The starting design was an antibody Fv against the SUEL-type lectin domain of Arabidopsis thaliana beta-galactosidase 13.

Target: DDVHLTANLKCSGTKKISAVEFASFGNPNGTCGNFTLGSCNAPVSKKVVEKYCLGKAECVIPVNKSTFEQDKKDSCPKVEKKLAVQVKCG

Starting design: VH: QVQLVQSGAEVKKPGSSVKVSCKASGYTFTSYGISWVRQAPGQGLEYLGIISPYNGNTNYNEKFKGRVTITADKSTSTAYMELSSLRSEDTAVYYCARDNVKDIAGIVSLRVWGQGTMVTVSS VL: DVVMTQSPLSLPVTLGQPASISCRSSQSLDDSNGFALIYWFQQRPGQSPRRLIYEVSDRSSGVPDRFSGSGSGTDFTLKISRVEAEDVGVYYCMQDSVRGVTFGQGTKLEIK

Structure prediction before any mutation:
Amino acid sequence: DDVHLTANLKCSGTKKISAVEFASFGNPNGTCGNFTLGSCNAPVSKKVVEKYCLGKAECVIPVNKSTFEQDKKDSCPKVEKKLAVQVKCG
Amino acid sequence: QVQLVQSGAEVKKPGSSVKVSCKASGYTFTSYGISWVRQAPGQGLEYLGIISPYNGNTNYNEKFKGRVTITADKSTSTAYMELSSLRSEDTAVYYCARDNVKDIAGIVSLRVWGQGTMVTVSS
Amino acid sequence: DVVMTQSPLSLPVTLGQPASISCRSSQSLDDSNGFALIYWFQQRPGQSPRRLIYEVSDRSSGVPDRFSGSGSGTDFTLKISRVEAEDVGVYYCMQDSVRGVTFGQGTKLEIK
């Protein structure tokens, strides 16, 4: 069973999430504004974050394998996974 | 061992409603979403919508919004699809299918399918 | 809505020969990393659909390796390297995006 972790994103005021600029579930590098992919990245990452967040003022994304890895496919079984997300509000 | 077993065929008159059931077994019902897809005779597949049995949230194909209602009963591990204001064009086989994810906000996978329920709408 | 257009709609194939089915979307499905959510389903006569391919090119468990998927942007292809009698049926592509889930109209594969 996966640990219960979430990523919480919120736009200020009346703005909504208009774009997902970066998303990676795996071992991404960097910090906000400067994220890069690591050696491990679930290919669906951006699509998943878009489904949770586009058009919304806020969203809550489960940070676990079941959300990001179809058919329990895990291309990096020895890598501790994390989620990096950067969105644009508008 | 994962199975989705649907209710039997139905014959309905125009203007009435139909409610099709989908009983799940072989897994934890609240851990996976249930989608509904239909197929008119000799035609292709058409997505209707999805429910999360965990929290009851739904997302519907806009074409059917207002006519389709998808529900789930945790105590019987059964999902339901109700289509109202039936027309002859709604004659189709209706399928339920299980997704990989618990929450309807995720991606749709349609890995496991029920056997289908024929709904015939005729006067 | 994203419209998925399959060609051909009818595909007679000689047993043992390759088959190729095309699926074209009305708009690009790729994200900035070149990834799209494209699936292929097989429906044998009298049966429920069966998922063959997910995420453009990944085979579902139990699907023979003679089935392969490829493509990007607006153009996606399912290939069967050697058609067997059990492959008779209708094949559907499907896309999943924030604009909803849509299927192609289907390709009927027959042995000639």

Antibody residues carry the prefix H: or L:, target residues carry none, and numbering runs sequentially along each chain. All structures and effects came from a predictive model's assessment of the interface, without experimental confirmation.

CDR-H3 lay against Val44, Val48, Tyr52 and Gln70. CDR-L1 covered Pro43, Val44, Lys46 and Lys47, while CDR-L3 reached Lys51. H:Arg111 and L:Arg51 formed salt bridges with Asp71.

## Design 1

H:V101D+H:I107L+H:V108Q changed an isoleucine resting on Val44, Val48 and Gln70, and two valines: H:Val101 grazed Ser66 and Thr67, and H:Val108 grazed Lys51. Computed binding went down sharply. No reliable pose emerged, so contacts could not explain the loss.

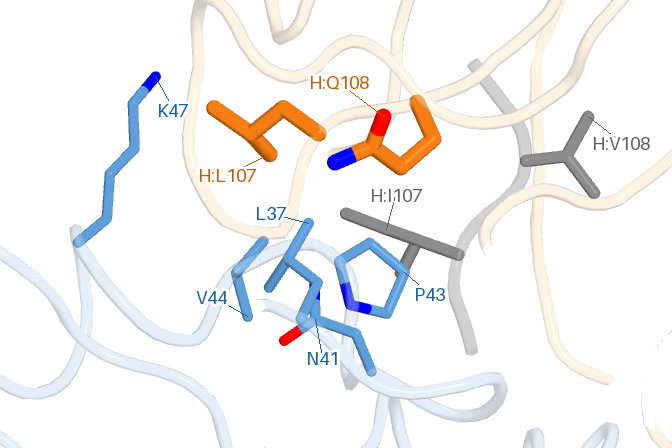
H:I107L and H:V108Q near Pro43, Val44 and Lys47, with the old binder overlaid on the new pose (old side chains gray, new orange, target blue). Dashes in these pictures mark polar contacts in a single prediction; only those that persist from model to model count as bonds in the text.

## Design 2

In H:V101I+H:G106E+L:Y39Q, the valine had brushed Ser66 and Thr67, the glycine had skirted Lys51 and Tyr52, and the tyrosine had hydrogen-bonded to Gln70. This was a poorer predicted binder. H:Glu106 bonded to Tyr52 and Thr67, but the other new residues made no stable contact. Loosening the hold on Gln70 may have outweighed the gain.

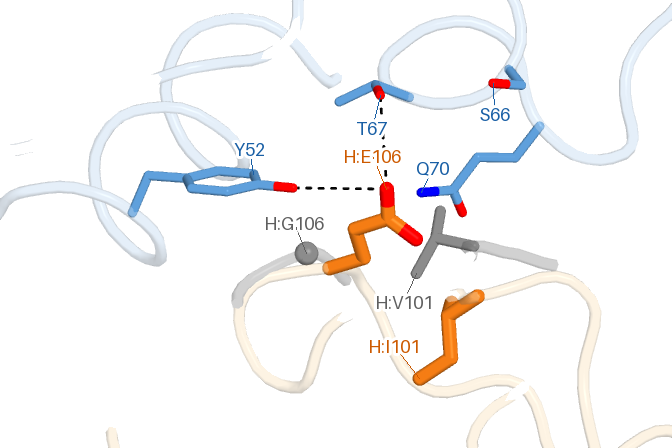
H:G106E and H:V101I with Tyr52, Ser66, Thr67 and Gln70.

## Design 3

H:I107L+L:F35Y altered the isoleucine on Val44, Val48 and Gln70 and the phenylalanine on Pro43 and Val44. Computed binding held about level. Both conservative replacements kept those partners, and the starting sequence remained the working design.

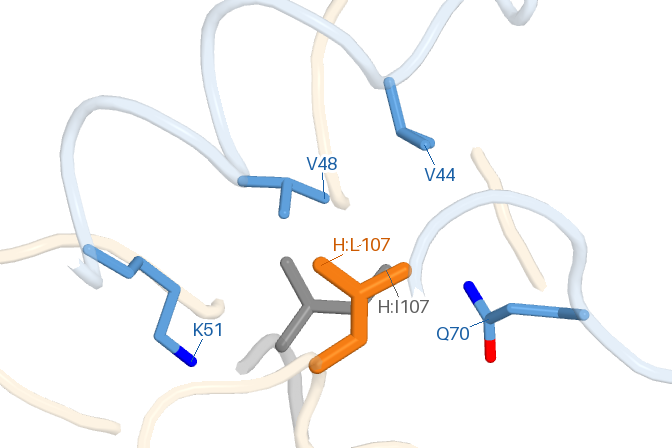
H:I107L with Val44, Val48, Lys51 and Gln70.

## Design 4

H:V101S+H:A105Y+L:F35Y replaced the valine near Ser66, the alanine against Tyr52 and the phenylalanine over Pro43 and Val44. The modelled interaction was essentially unchanged, and nothing was kept. H:Ser101 grazed Tyr52, H:Tyr105 added Lys56, and L:Tyr35 bonded to Lys72. Losing the L:Glu55 hydrogen bond to Gln70 perhaps offset these additions.

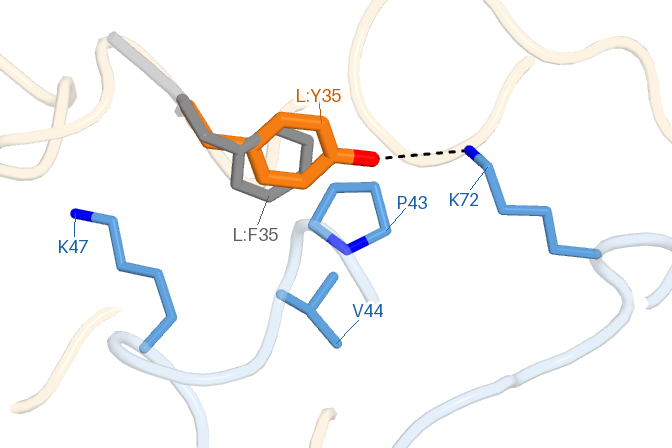
L:F35Y with Pro43, Val44, Lys47 and Lys72.

## Design 5

H:N100Y+L:L37D+L:Y39S changed an asparagine lightly touching Gln70 and Asp71, a leucine against Lys47 and the tyrosine bonded to Gln70. The modelled interface deteriorated greatly. H:Tyr100 engaged Gln70 and Asp71, and L:Asp37 stayed on Lys47, but L:Ser39 appeared too short to reach Gln70. The L:Leu29 backbone bond to Lys47 also disappeared.

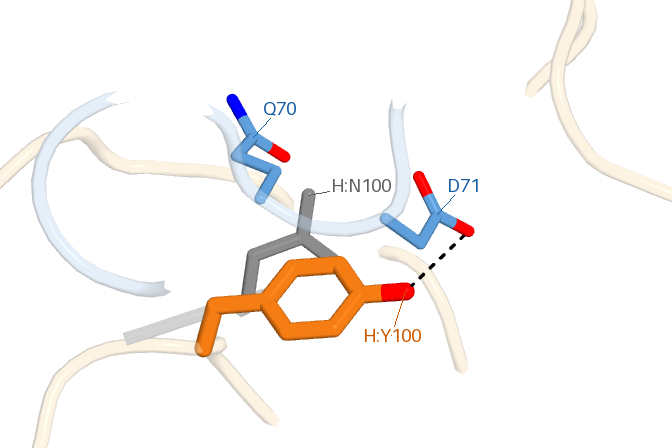
H:N100Y with Gln70 and Asp71.

## Design 6

H:A105L+L:E55L+L:S60R replaced the alanine on Tyr52, a glutamate touching Val44 and bonded to Gln70, and a serine without stable contacts. Computed binding went down. H:Leu105 kept Tyr52, L:Leu55 met Val44 and Lys72, and L:Arg60 stayed free. Gln70 lost its hydrogen bonds from both L:Glu55 and L:Tyr39, a plausible cause.

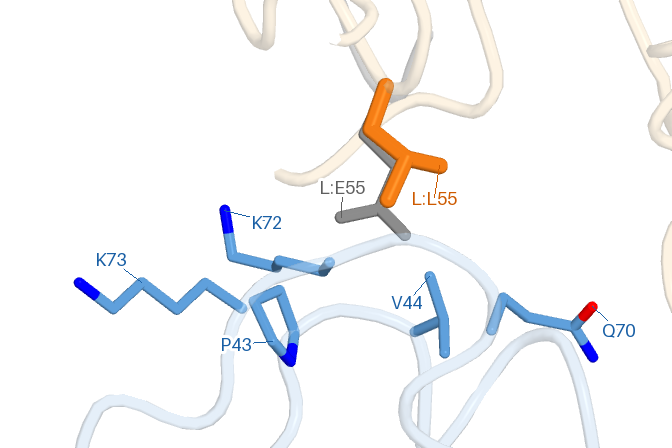
L:E55L with Val44, Gln70, Lys72 and Lys73.

## Design 7

H:A105S+H:V108Q put polar side chains in place of the alanine on Tyr52 and the valine bordering Lys51. The result was a far poorer predicted binder, with no dependable pose. It shared H:V108Q with design 1, casting suspicion on that mutation.

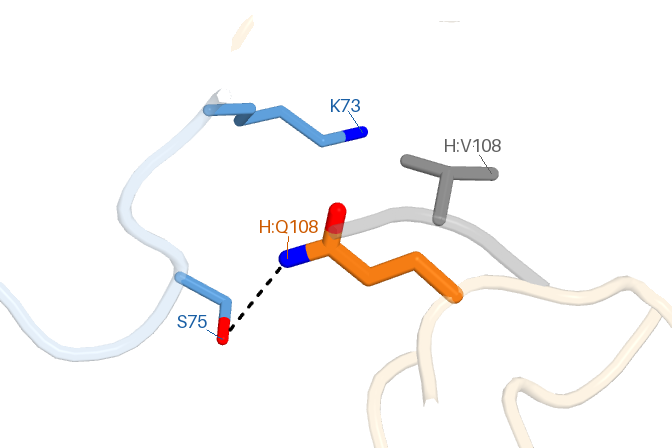
H:V108Q with Lys73 and Ser75, the old binder overlaid on the new pose.

## Design 8

H:N100H+H:V101P+H:G106F changed three residues with only glancing contacts, around Gln70, Ser66 and Lys51 respectively. The modelled interaction got weaker. Each new residue engaged its neighbour more closely, yet H:Ala105 left Tyr52 and H:Ile107 left Val44 and Gln70, suggesting a reshaped loop.

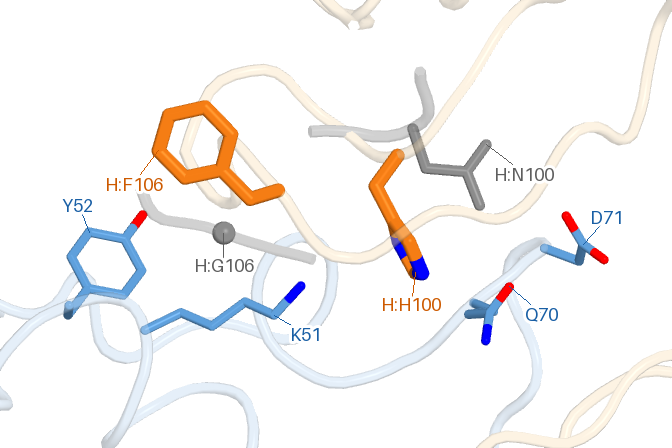
H:N100H and H:G106F with Lys51, Tyr52, Gln70 and Asp71.

## Design 9

H:S109Y+L:Y39L replaced a serine grazing Gln70 and the tyrosine hydrogen-bonded to it. The modelled interface deteriorated. H:Tyr109 leaned on Gln70, but L:Leu39 had no lasting contact, and H:Ile107 and L:Tyr54 lost their packing there. A tyrosine from the heavy chain apparently could not stand in for the light-chain one.

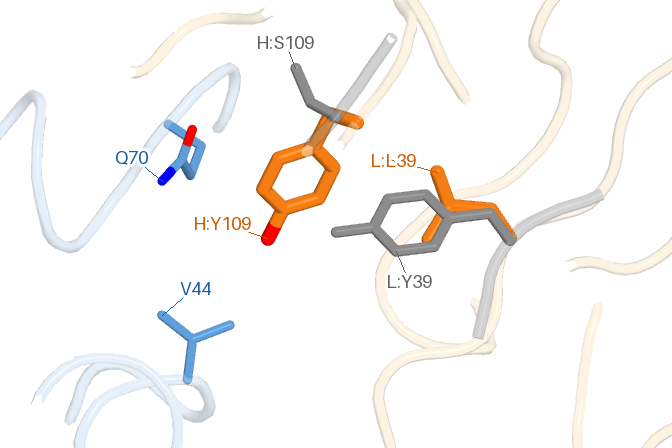
H:S109Y and L:Y39L with Val44 and Gln70.

## Design 10

H:V101P+H:G106F changed the valine near Ser66 and Thr67 and the glycine near Lys51 and Tyr52. Computed binding went down, so the histidine of design 8 was not needed for a loss. H:Pro101 made no stable contact, and H:Phe106 met Lys51 while H:Ile107 again left Val44 and Gln70. Proline's rigidity, phenylalanine's bulk or both probably shifted the loop.

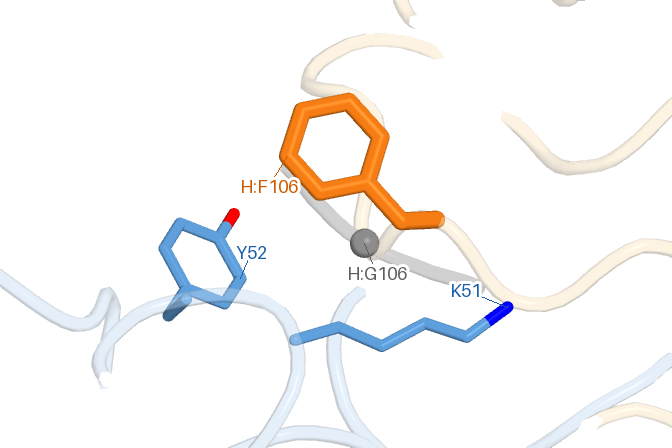
H:G106F with Lys51 and Tyr52.

## Design 11

H:V101P+H:A105P+H:G106F repeated that pair and also replaced the alanine on Tyr52. The modelled interaction got much weaker. H:Pro101 touched Ser66, H:Pro105 lay on Val48 and Tyr52, and the H:Phe106 backbone bonded to Lys51, but contacts with Gln70, Lys46 and Val44 were lost. The second proline deepened the loss seen in design 10, possibly by constraining the loop further.

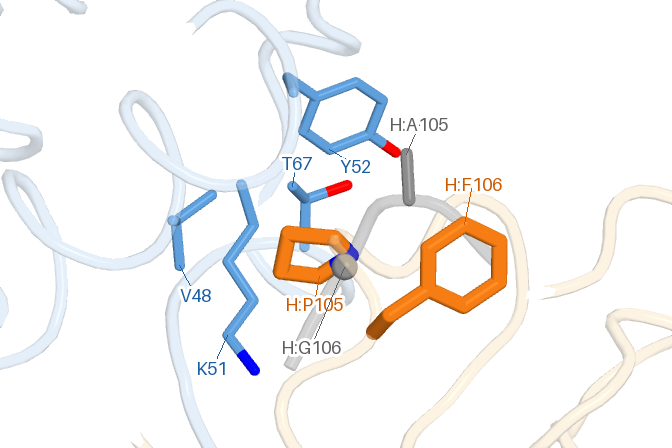
H:A105P and H:G106F with Val48, Lys51, Tyr52 and Thr67.

## Design 12

H:I107L+L:N33D changed the isoleucine on Val44, Val48 and Gln70 and an asparagine with no regular partner. This was a better predicted binder and became the working design. H:Leu107 kept the same contacts, while L:Asp33 formed a salt bridge with Lys46. Since design 3 carried the leucine without benefit, the charge pair seemed the likelier cause, though neither mutation was tested alone.

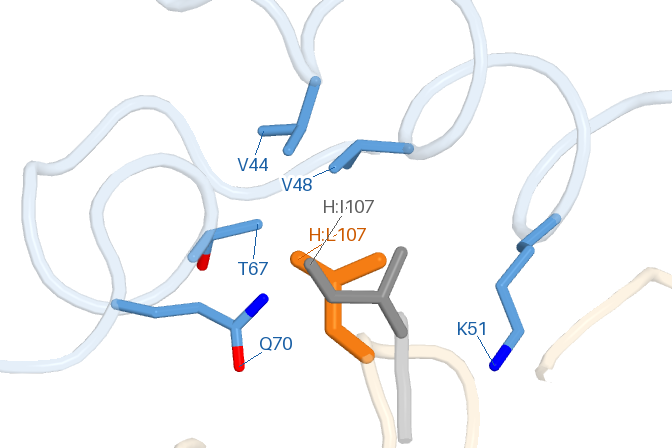
H:I107L with Val44, Val48, Thr67 and Gln70.

## Design 13

H:V101D+H:A105S+L:S97D replaced the valine, now resting on Ser66, the alanine on Tyr52 and a serine brushing Lys51. Computed binding went up slightly, and all three were carried forward. H:Asp101 hydrogen-bonded to Ser66 and Thr67, H:Ser105 kept Tyr52, and L:Asp97 paired with Lys47. Either aspartate could have helped. The two heavy-chain mutations had appeared in designs 1 and 7, so their tolerance here further implicated H:V108Q.

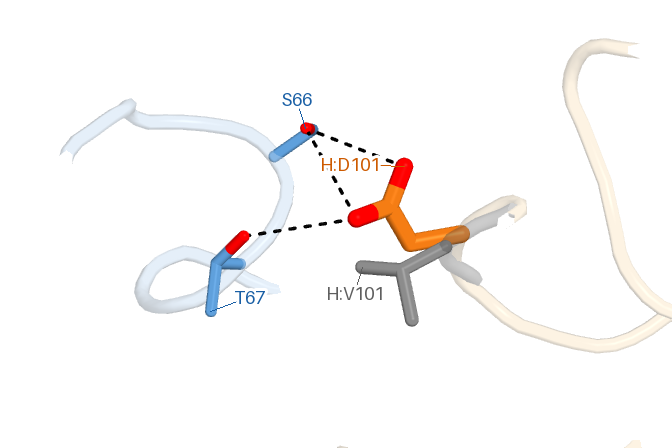
H:V101D with Ser66 and Thr67.

## Design 14

H:K102R+H:V108Q altered a lysine without stable contacts and the valine at the edge of Lys51. The modelled interaction got weaker. H:Arg102 reached His4 and H:Gln108 still only grazed Lys51, while H:Leu107 came off Gln70. The branched valine may have mattered mainly by supporting the loop's shape.

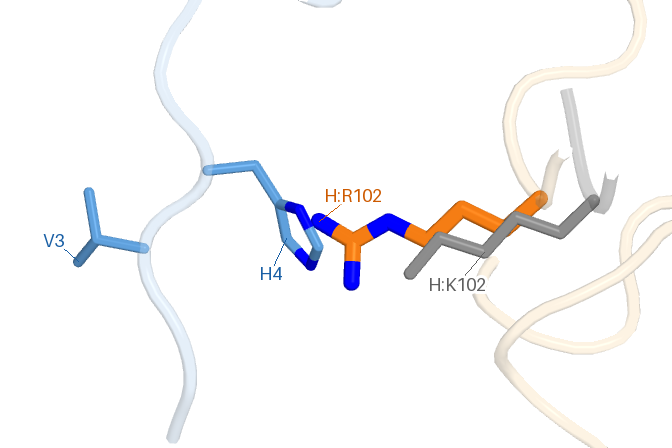
H:K102R with Val3 and His4.

## Design 15

H:S31D+H:K102R+L:D96E changed two residues lacking target partners and the aspartate salt-bridged to Lys51. The modelled interface improved, giving a new working design. L:Glu96 kept the bridge, neither H:Asp31 nor H:Arg102 held the target, and H:Ser109 gained a bond to Gln70 as bonds to Ser66 and Tyr52 were lost. These contacts did not clearly explain the gain.

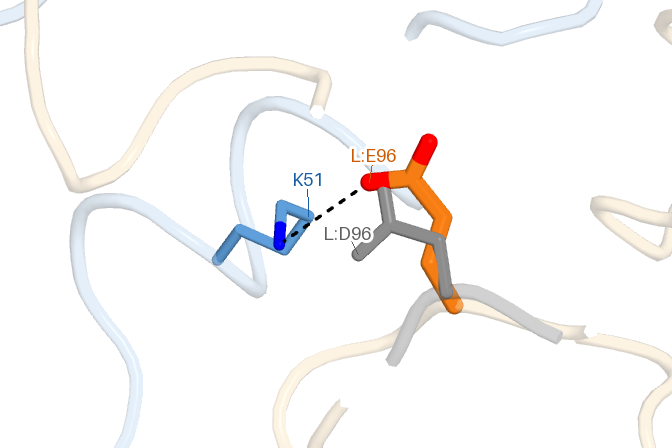
L:D96E with Lys51.

## Design 16

H:L107I+L:D31G+L:E96D reverted the leucine on Val44, Val48 and Gln70 and the glutamate on Lys51, and removed an aspartate lying against Lys46. This was a poorer predicted binder. L:Asp96 still bridged to Lys51, but H:Ile107 kept only Gln70, L:Gly31 lost contact, and L:Ser32 lost its bond to Lys46. Thinner coverage of Lys46 and the two valines probably contributed.

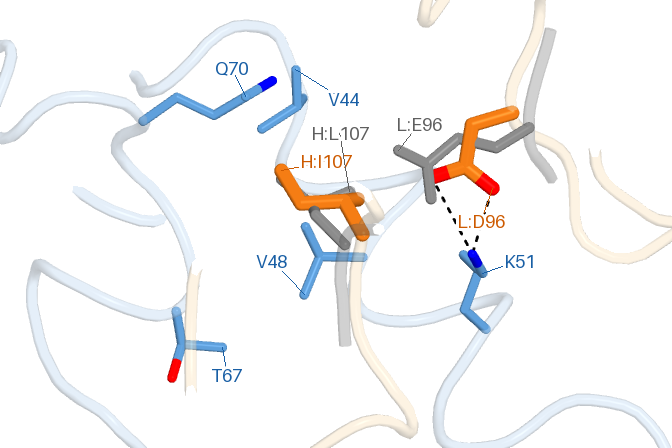
H:L107I and L:E96D with Val44, Val48, Lys51 and Gln70.

## Design 17

H:D101P+H:S105G+H:G106F replaced the aspartate now bonded to Tyr52, the serine contacting Tyr52 and Lys56, and the glycine near Lys51 and Tyr52. Computed binding went down steeply. H:Pro101 rested on Ser66, the other two made only faint contact, and H:Leu107 traded Val48 for Lys51, again suggesting a displaced loop.

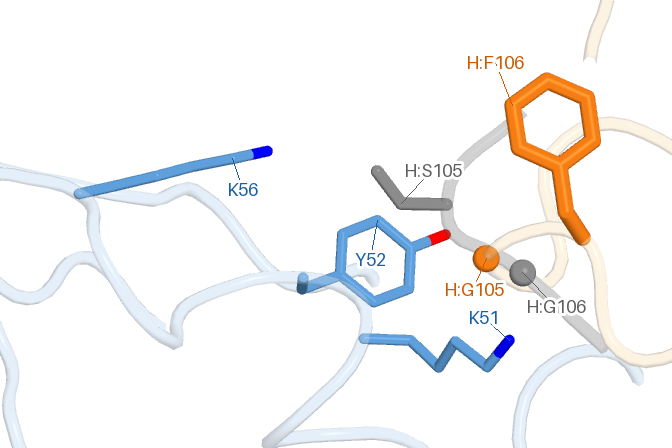
H:S105G and H:G106F with Lys51, Tyr52 and Lys56.

## The resulting design

Design 15 was the best overall and a far better predicted binder than the start, with a moderately confident modelled interface. It carried H:S31D+H:V101D+H:K102R+H:A105S+H:I107L+L:N33D+L:D96E+L:S97D.

Final design: VH: QVQLVQSGAEVKKPGSSVKVSCKASGYTFTDYGISWVRQAPGQGLEYLGIISPYNGNTNYNEKFKGRVTITADKSTSTAYMELSSLRSEDTAVYYCARDNDRDISGLVSLRVWGQGTMVTVSS VL: DVVMTQSPLSLPVTLGQPASISCRSSQSLDDSDGFALIYWFQQRPGQSPRRLIYEVSDRSSGVPDRFSGSGSGTDFTLKISRVEAEDVGVYYCMQEDVRGVTFGQGTKLEIK

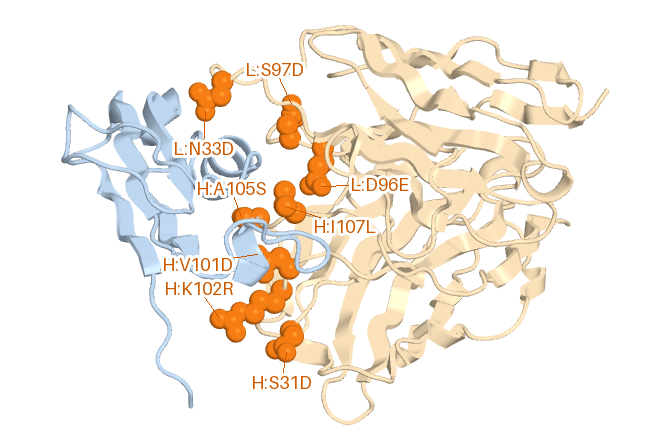
The whole final complex, with the target pale blue, the binder pale orange and side chains changed from the start as orange spheres.

## What this target wants

The predictions favored acidic side chains facing the target's lysines: L:Asp33 at Lys46, L:Asp97 at Lys47, L:Glu96 at Lys51, and L:Glu55 and L:Asp58 at Lys73. Asp71 took the opposite charge from H:Arg111 and L:Arg51. They also favored an aliphatic residue such as H:Leu107 on Val44 and Val48, an aromatic such as L:Phe35 on Pro43, and hydrogen bonds to Gln70 from L:Tyr39 and L:Glu55. H:Asp101, H:Asp103 and H:Ser105 supplied small polar side chains around Tyr52.

The changes to avoid, all seen in combinations, were replacing L:Tyr39 or L:Glu55, putting glutamine at H:Val108, and pairing proline in CDR-H3 with phenylalanine at H:Gly106. In these models, extra contacts elsewhere did not yield a gain when the hold on Gln70 loosened.